Mutations in a nanobody modelled against a Salarchaeum blue copper protein

The surface covered by the binder consisted mostly of loops, with a short stretch of strand, and mixed acidic, polar and hydrophobic side chains. It belonged to a blue (type 1) copper domain-containing protein from Salarchaeum, and the binder was a nanobody (VHH) of 119 residues. All structures and binding effects were predicted by computation, and none was measured.

Target sequence: MDRRQFLRTAGVGSVAALAGCAGGTNVTVTSLPPETVLVKVAPDGGYKFSPDTLTIEAGTTVIWKWFDGGHNVVPDGIPAESDWKGHEEWEGPGFEHQHTFTVPGDYHYICVPHENLGMVGDITVVEE

Starting nanobody sequence: QVQLVESGGGLVQAGGSLRLSCAASGYTFSIYAMGWYRQAPGKERELVAGIDVGDGRTYYADSVKGRFTISRDNAKNTVYLQMNSLKPEDTAVYYCAAFTTGNSRHPYWGQGTQVTVSS

Here is the predicted structure of the unmutated complex.
Amino acid sequence: MDRRQFLRTAGVGSVAALAGCAGGTNVTVTSLPPETVLVKVAPDGGYKFSPDTLTIEAGTTVIWKWFDGGHNVVPDGIPAESDWKGHEEWEGPGFEHQHTFTVPGDYHYICVPHENLGMVGDITVVEE
Amino acid sequence: QVQLVESGGGLVQAGGSLRLSCAASGYTFSIYAMGWYRQAPGKERELVAGIDVGDGRTYYADSVKGRFTISRDNAKNTVYLQMNSLKPEDTAVYYCAAFTTGNSRHPYWGQGTQVTVSS
């Protein structure tokens, strides 16, 4: 249940690939919803989120996908009305966390164990 | 609250070994990860090794990979850092840290234990 379902906000399993548009799918091949953005966690083993800075419209879903282990995504300065909790447990390659951002404002987040090495991210959510 | 007590630091010659221990007490049920950090003079504190309490997955800084091993005794809420093949560059104050659910930005820290590696 916690791996791959097909619901976008519920974090569901699609497992293998996405399909549809040039790279979207429901479980394996369907299209991604509009307004979806990927952030890679530790691509190539680096202590970084990629991209580490985003500007998105309210209603956009961000998917963090882990490429290496020992990392988390923890909010550290977000709008008071936001319900984003991040994902505080340390995870490894293949894990995904997602959130649909509906509250405009500035969001700062970190990887707690690697913040001192610059593993931080910023998202600006603007009104549609 | 969580209290952390480190032990096992000291002076050792290059190539030697030390084993650090960190015993956790208090509200330990909420700890989801523990780690060892170190801080040499003039440097920022860095994570050296970490262990996830749930699945036992371990993580190491590249500078210690293959030489240091973190392990945990669940029954005693104690983590260990076995440090082999020590180098002068490993000289630092070593701190134990515990991360608790819902409070990851404010880990609990031990007081630190000095490790000095002489050439």

Numbering was sequential along each chain and followed no antibody scheme. Every mutation was made in the nanobody, on the best sequence so far, called the working design. This was initially the starting nanobody, which could not be placed on the target with confidence.

The first design, with leucine in place of Met34 in CDR1 and valine in place of Tyr59 in CDR2, was predicted to bind worse and was set aside. Its position on the target was also uncertain, so contacts could not explain the decline.

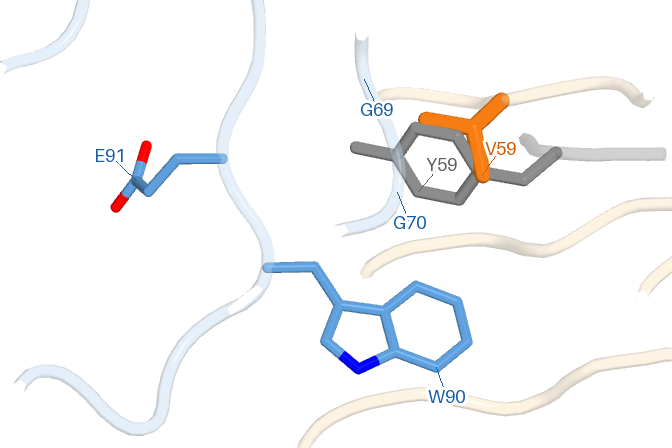
Valine in place of Tyr59 with target Gly69, Gly70, Trp90 and Glu91, showing the old side chain in gray, the new one in orange and target residues in blue. Each close-up shows one of several predicted models, with close polar atoms joined by dashes; some don't hold up in repeat predictions, and the text doesn't count them.

Valine in place of Thr101, in CDR3, was predicted to be neutral and was not kept. It exchanged a hydroxyl for a methyl group at nearly constant size, and the binding mode remained unresolved.

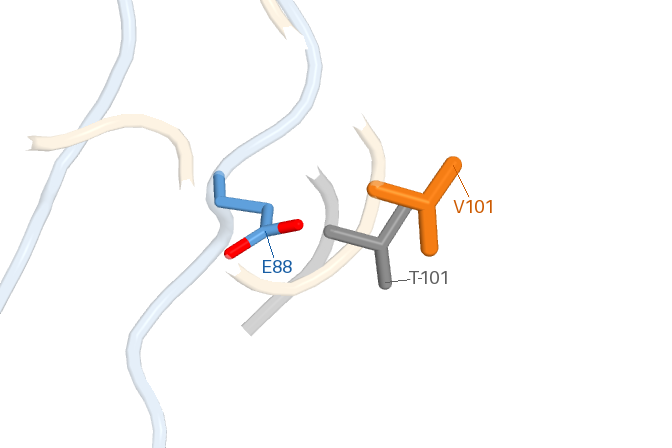
Valine in place of Thr101, with target Glu88.

With aspartate in place of Tyr32 in CDR1 and valine in place of Gly50 in CDR2, predicted affinity was lower. One mutation traded a ring for a negative charge and the other added bulk, but no reliable complex emerged and neither could be singled out.

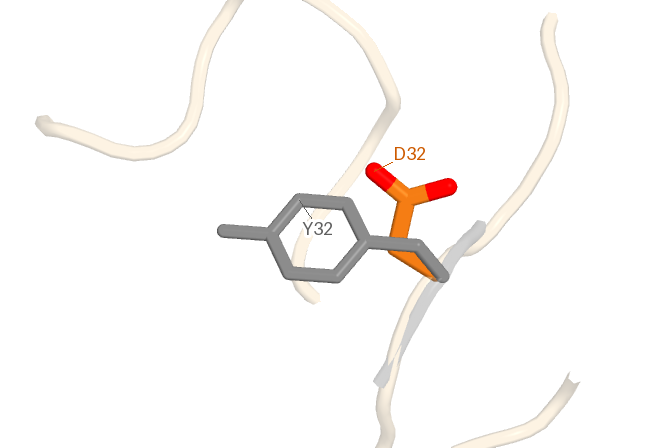
Aspartate in place of Tyr32, with the old binder laid onto the new pose and no target residue near enough to draw.

Asparagine in place of Tyr32, combined with valine in place of Tyr59, was expected to give a weaker binder. Two aromatic side chains were lost at once, and the placement stayed too doubtful to show whether either had touched the target.

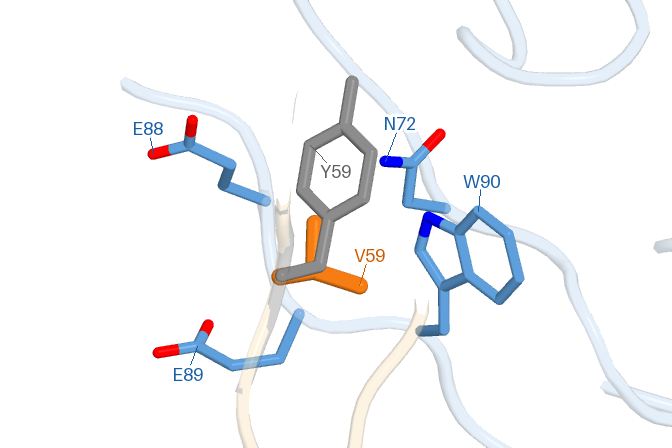
Valine in place of Tyr59, with the old binder laid onto the new pose, near target Asn72, Glu88, Glu89 and Trp90.

Phenylalanine in place of Ser104, in CDR3, was predicted to be deleterious. A small polar residue became a large hydrophobic one, although without a dependable pose any clash was conjecture.

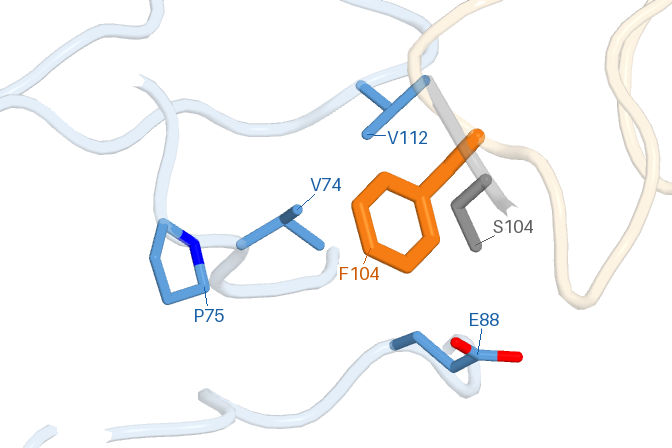
Phenylalanine in place of Ser104, with target Val74, Pro75, Glu88 and Val112.

On its own, valine in place of Tyr59 was predicted to impair binding. It could therefore have contributed to the decline of both double mutants that contained it. The pose was again uncertain, but the result suggested that a short, branched side chain was a poor substitute for this ring.

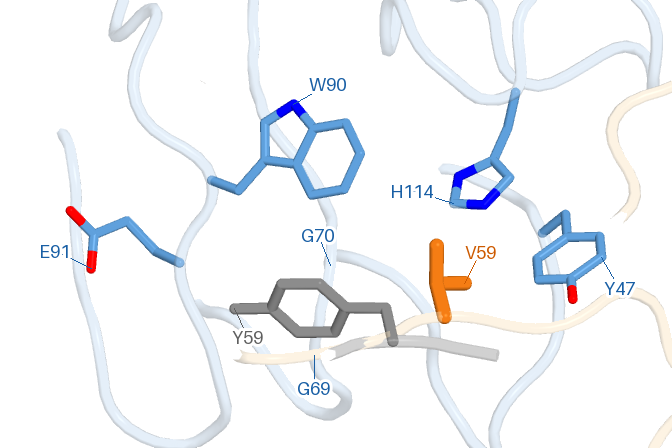
Valine in place of Tyr59, with target residues including Tyr47, Trp90, Glu91 and His114.

The design carrying asparagine in place of Thr100, in CDR3, was predicted to bind worse. The mutation kept the site polar while removing the branch next to the backbone, and there were no trustworthy contacts to interpret.

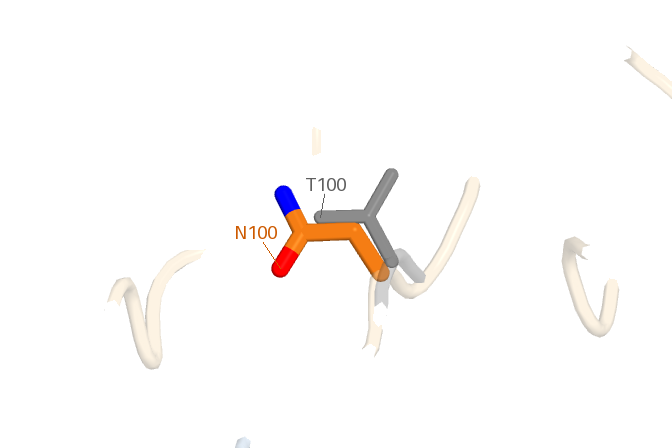
Asparagine in place of Thr100, with the old binder laid onto the new pose and no target residue close enough to show.

Phenylalanine in place of Asp52, in CDR2, lowered predicted affinity. Exchanging the negative charge for a bulky ring, whose side chain could form no conventional hydrogen bonds, left the nanobody without a well-defined position.

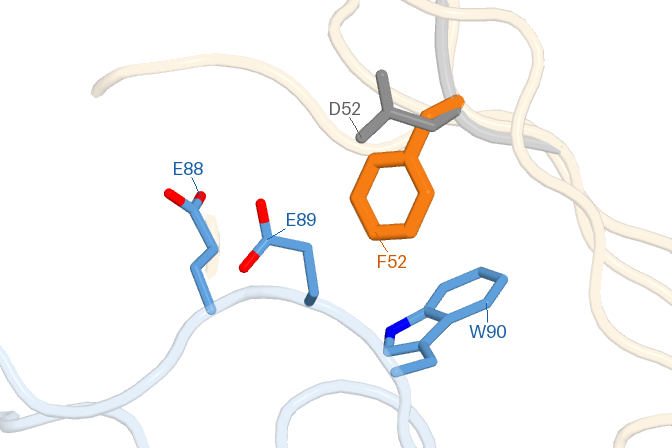
Phenylalanine in place of Asp52, with the old binder laid onto the new pose, near target Glu88, Glu89 and Trp90.

Glutamate in place of Ser104 was expected to make a weaker binder. Added negative charge might have been unwelcome against an acidic target, but the model was too uncertain to confirm this.

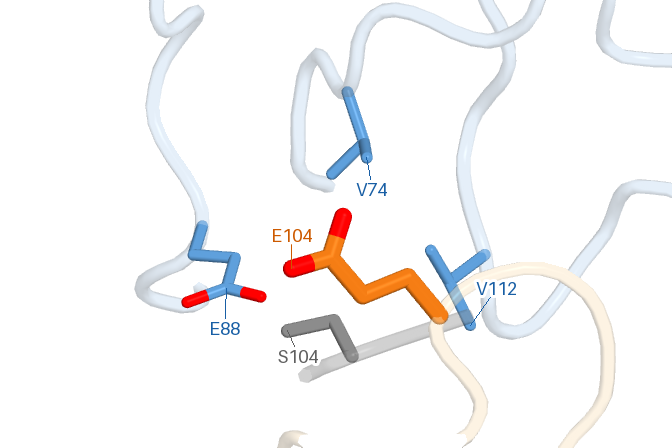
Glutamate in place of Ser104, with target Val74, Glu88 and Val112.

Serine in place of Asn103, in CDR3, was predicted to impair binding. This shortening of a polar side chain gave no credible pose to explain the effect, and the starting sequence remained the working design.

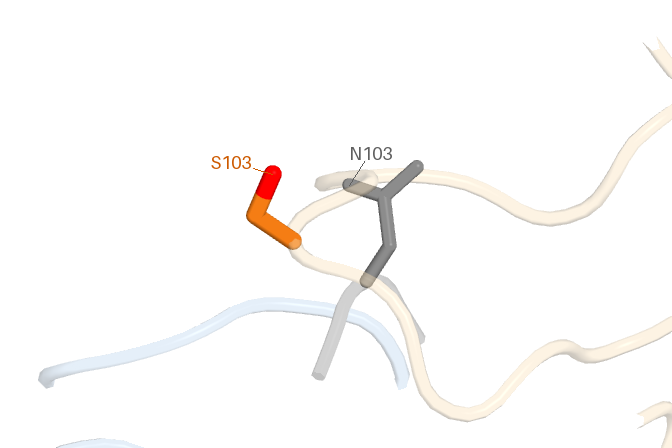
Serine in place of Asn103, with the old binder laid onto the new pose and no target residue within drawing range.

With asparagine in place of Asp52, the nanobody was predicted to bind far better, and this became the working design. The complex was now modelled with confidence, and Asn52 formed a hydrogen bond to the backbone of target Trp90. Asparagine resembles aspartate in size, but is neutral and can donate hydrogen bonds. It probably both relieved repulsion from the target glutamates flanking Trp90 and supplied a partner for the backbone. Phenylalanine had also removed the charge without benefit, which suggested that small size or hydrogen bonding mattered too.

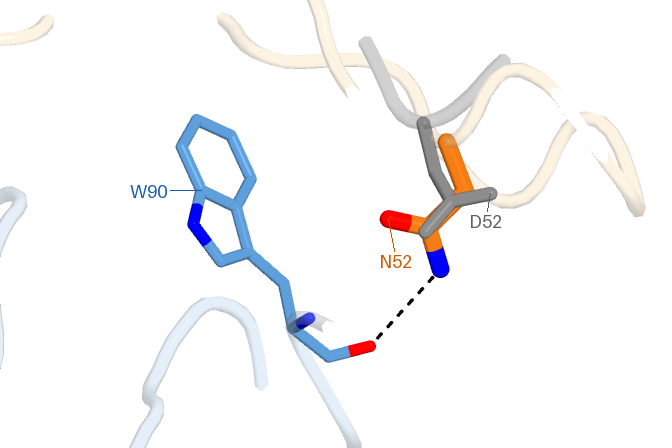
Asparagine in place of Asp52, with target Trp90.

Tryptophan in place of Tyr59, together with histidine in place of Thr101, was predicted to be beneficial, and both were carried forward. Tyr59 had rested against target Gly69, Gly70, Trp90 and Glu91, and the larger ring kept these contacts while reaching Gly92. Glycines leave backbone exposed for a flat ring to cover, which could also explain the poor showing of valine. Thr101 had only grazed target Glu88, whereas His101 formed a hydrogen bond with it. Nanobody Arg57 also gained a hydrogen bond to the backbone of target Trp90. Neither mutation was tried alone, so the gain could not be apportioned.

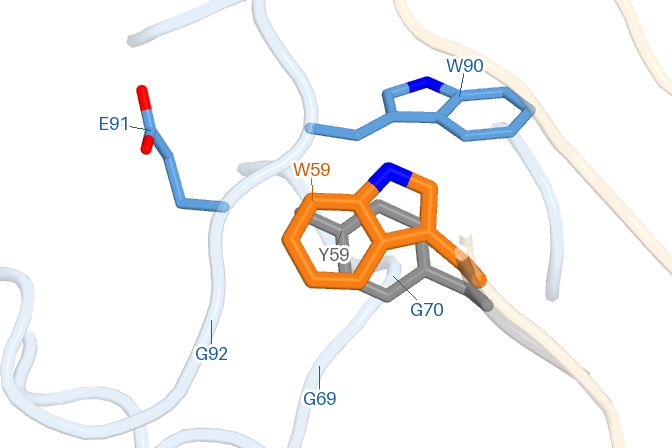
Tryptophan in place of Tyr59, with target Gly69, Gly70, Trp90, Glu91 and Gly92.

Leucine in place of Phe99, in CDR3, made predicted affinity much lower and was rejected. Phenylalanine had lain against both Trp90 and Val112 of the target, while leucine retained only Trp90. New contacts appeared elsewhere: nanobody Tyr32 bonded to the backbone of target Glu88, and nanobody Tyr37 and Pro107 met target Pro113 and Val112, respectively. These did not compensate, suggesting that the aromatic ring was needed to span this hydrophobic patch.

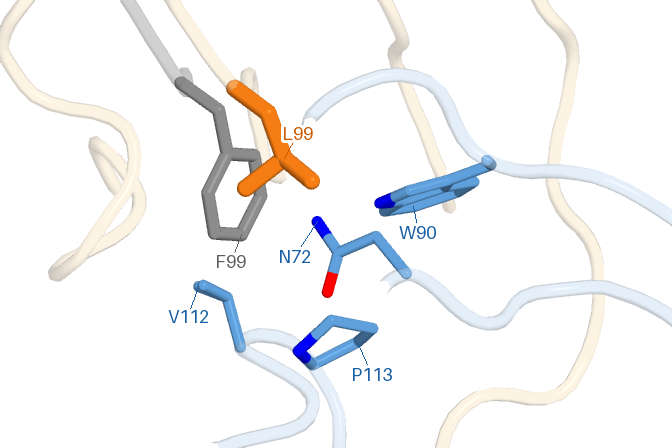
Leucine in place of Phe99, with target Asn72, Trp90, Val112 and Pro113.

The design with arginine in place of Tyr32 and leucine in place of Ala33, both in CDR1, was expected to be a far weaker binder and was discarded. Tyr32 had leaned on target Glu88 and Glu89, whereas Arg32 made a salt bridge with Glu89. Ala33 had touched target Trp90, and Leu33 reached Glu89 as well. Nanobody Leu47 gained contact with target Pro113, and Trp59 bonded to the backbone of target Gly69. However, Trp59 lost its packing against target Trp90 and Glu91, and Arg57 lost its bond to the Trp90 backbone. The pair apparently improved local contacts at the expense of the CDR2 grip, although either mutation could have been responsible.

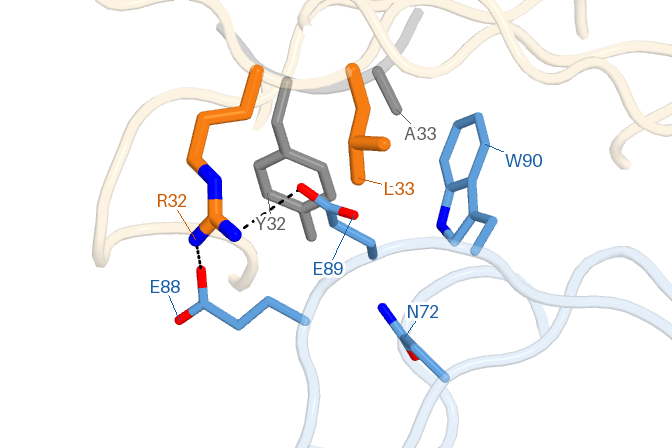
Arginine in place of Tyr32 and leucine in place of Ala33, with target Asn72, Glu88, Glu89 and Trp90.

Asparagine in place of Arg57, in CDR2, was predicted to bind worse, so arginine was retained. Arg57 had provided a salt bridge to target Glu91 along with its hydrogen bond to the Trp90 backbone. Asn57 made no persistent contact with the target, presumably because it lacked both the reach and the positive charge.

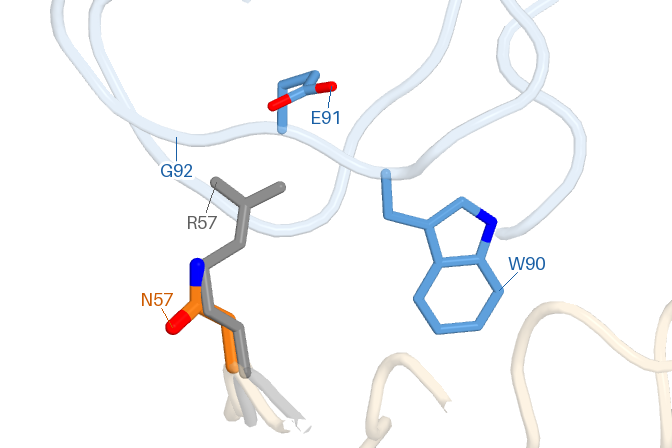
Asparagine in place of Arg57, with target Trp90, Glu91 and Gly92.

Asparagine in place of Ser104 was predicted to improve binding and entered the working design. Like serine, it touched target Val74 and formed a hydrogen bond to Glu88, but it also reached Val112. Nanobody Phe99 gained contact with target Pro113, and Tyr32 exchanged target Glu89 for Trp90. A modestly larger, neutral polar residue seemed to fill the site while preserving the bond. Phenylalanine and glutamate would have suited Glu88 less well, although both had been tried before the pose was established.

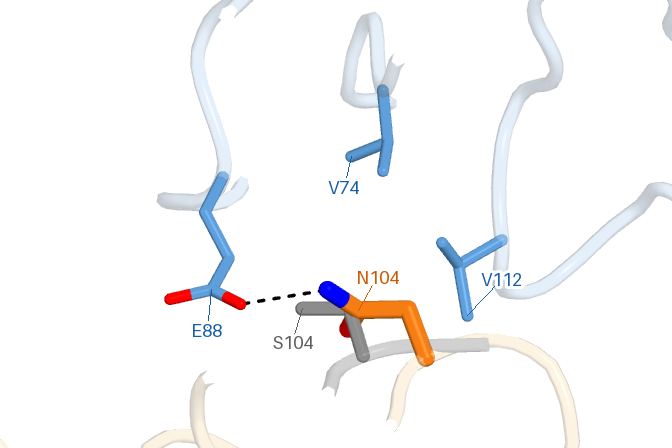
Asparagine in place of Ser104, with target Val74, Glu88 and Val112.

Serine in place of Ala33 was predicted to be strongly deleterious and was not adopted. Both residues sat against target Trp90, so the contacts did not explain the size of the loss. One possibility was that the added hydroxyl was buried without a hydrogen-bonding partner.

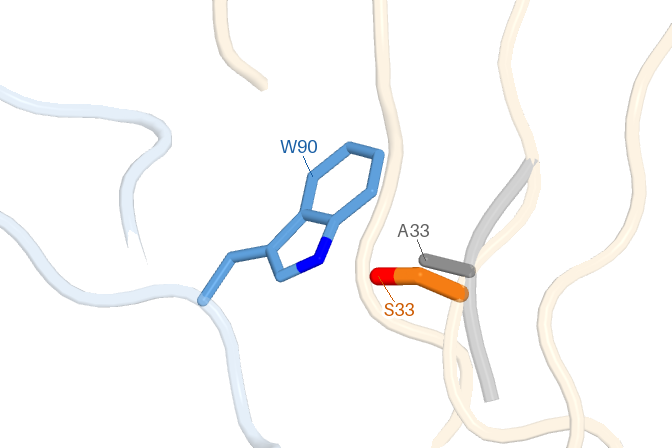
Serine in place of Ala33, with target Trp90.

The best design overall carried asparagine in place of Asp52, tryptophan in place of Tyr59, histidine in place of Thr101 and asparagine in place of Ser104. It had a confidently modelled interface and was expected to be a far stronger binder than the starting nanobody.

Final nanobody sequence: QVQLVESGGGLVQAGGSLRLSCAASGYTFSIYAMGWYRQAPGKERELVAGINVGDGRTWYADSVKGRFTISRDNAKNTVYLQMNSLKPEDTAVYYCAAFTHGNNRHPYWGQGTQVTVSS

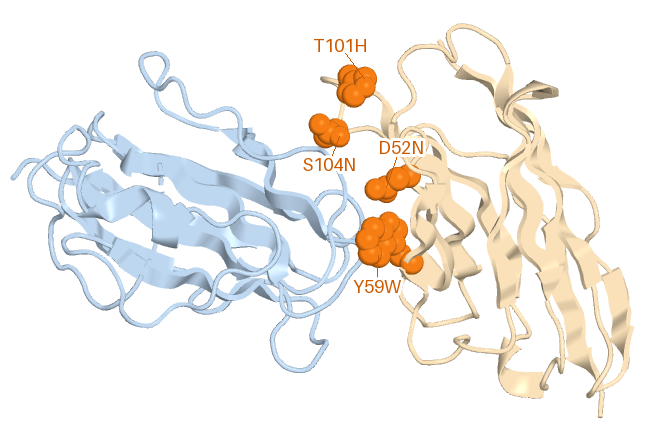
The final complex, with the target in pale blue, the binder in pale orange and side chains that differ from the start as orange spheres.

The predictions favored a binder that enclosed target Trp90 and offered hydrogen-bond donors or positive charge to the acidic residues around it. On the nanobody, this meant aromatic rings at positions 59 and 99, covering the target glycines and the Val112 and Pro113 patch, respectively, with a small nonpolar residue at 33 against Trp90. The preferred polar partners were a neutral amide at 52 for the Trp90 backbone and Glu89, a long cationic side chain at 57 for Glu91, and Asn104 for Glu88, which His101 also engaged. Further modelled contacts, not probed by mutation, joined nanobody Arg105 to target Asp76 and framework residues 37 and 44 to 47 to target Tyr47, Trp90 and the loop from Pro113 to Leu117. Nanobody Asp55 remained close to the like charge of target Glu89, and its replacement was untested. The predictions argued against acidic or bulky hydrophobic residues at 52 and 104, aliphatic substitutes for the rings at 59 and 99, asparagine at 57, serine at 33, and CDR1 changes that cost the CDR2 contacts around target Trp90.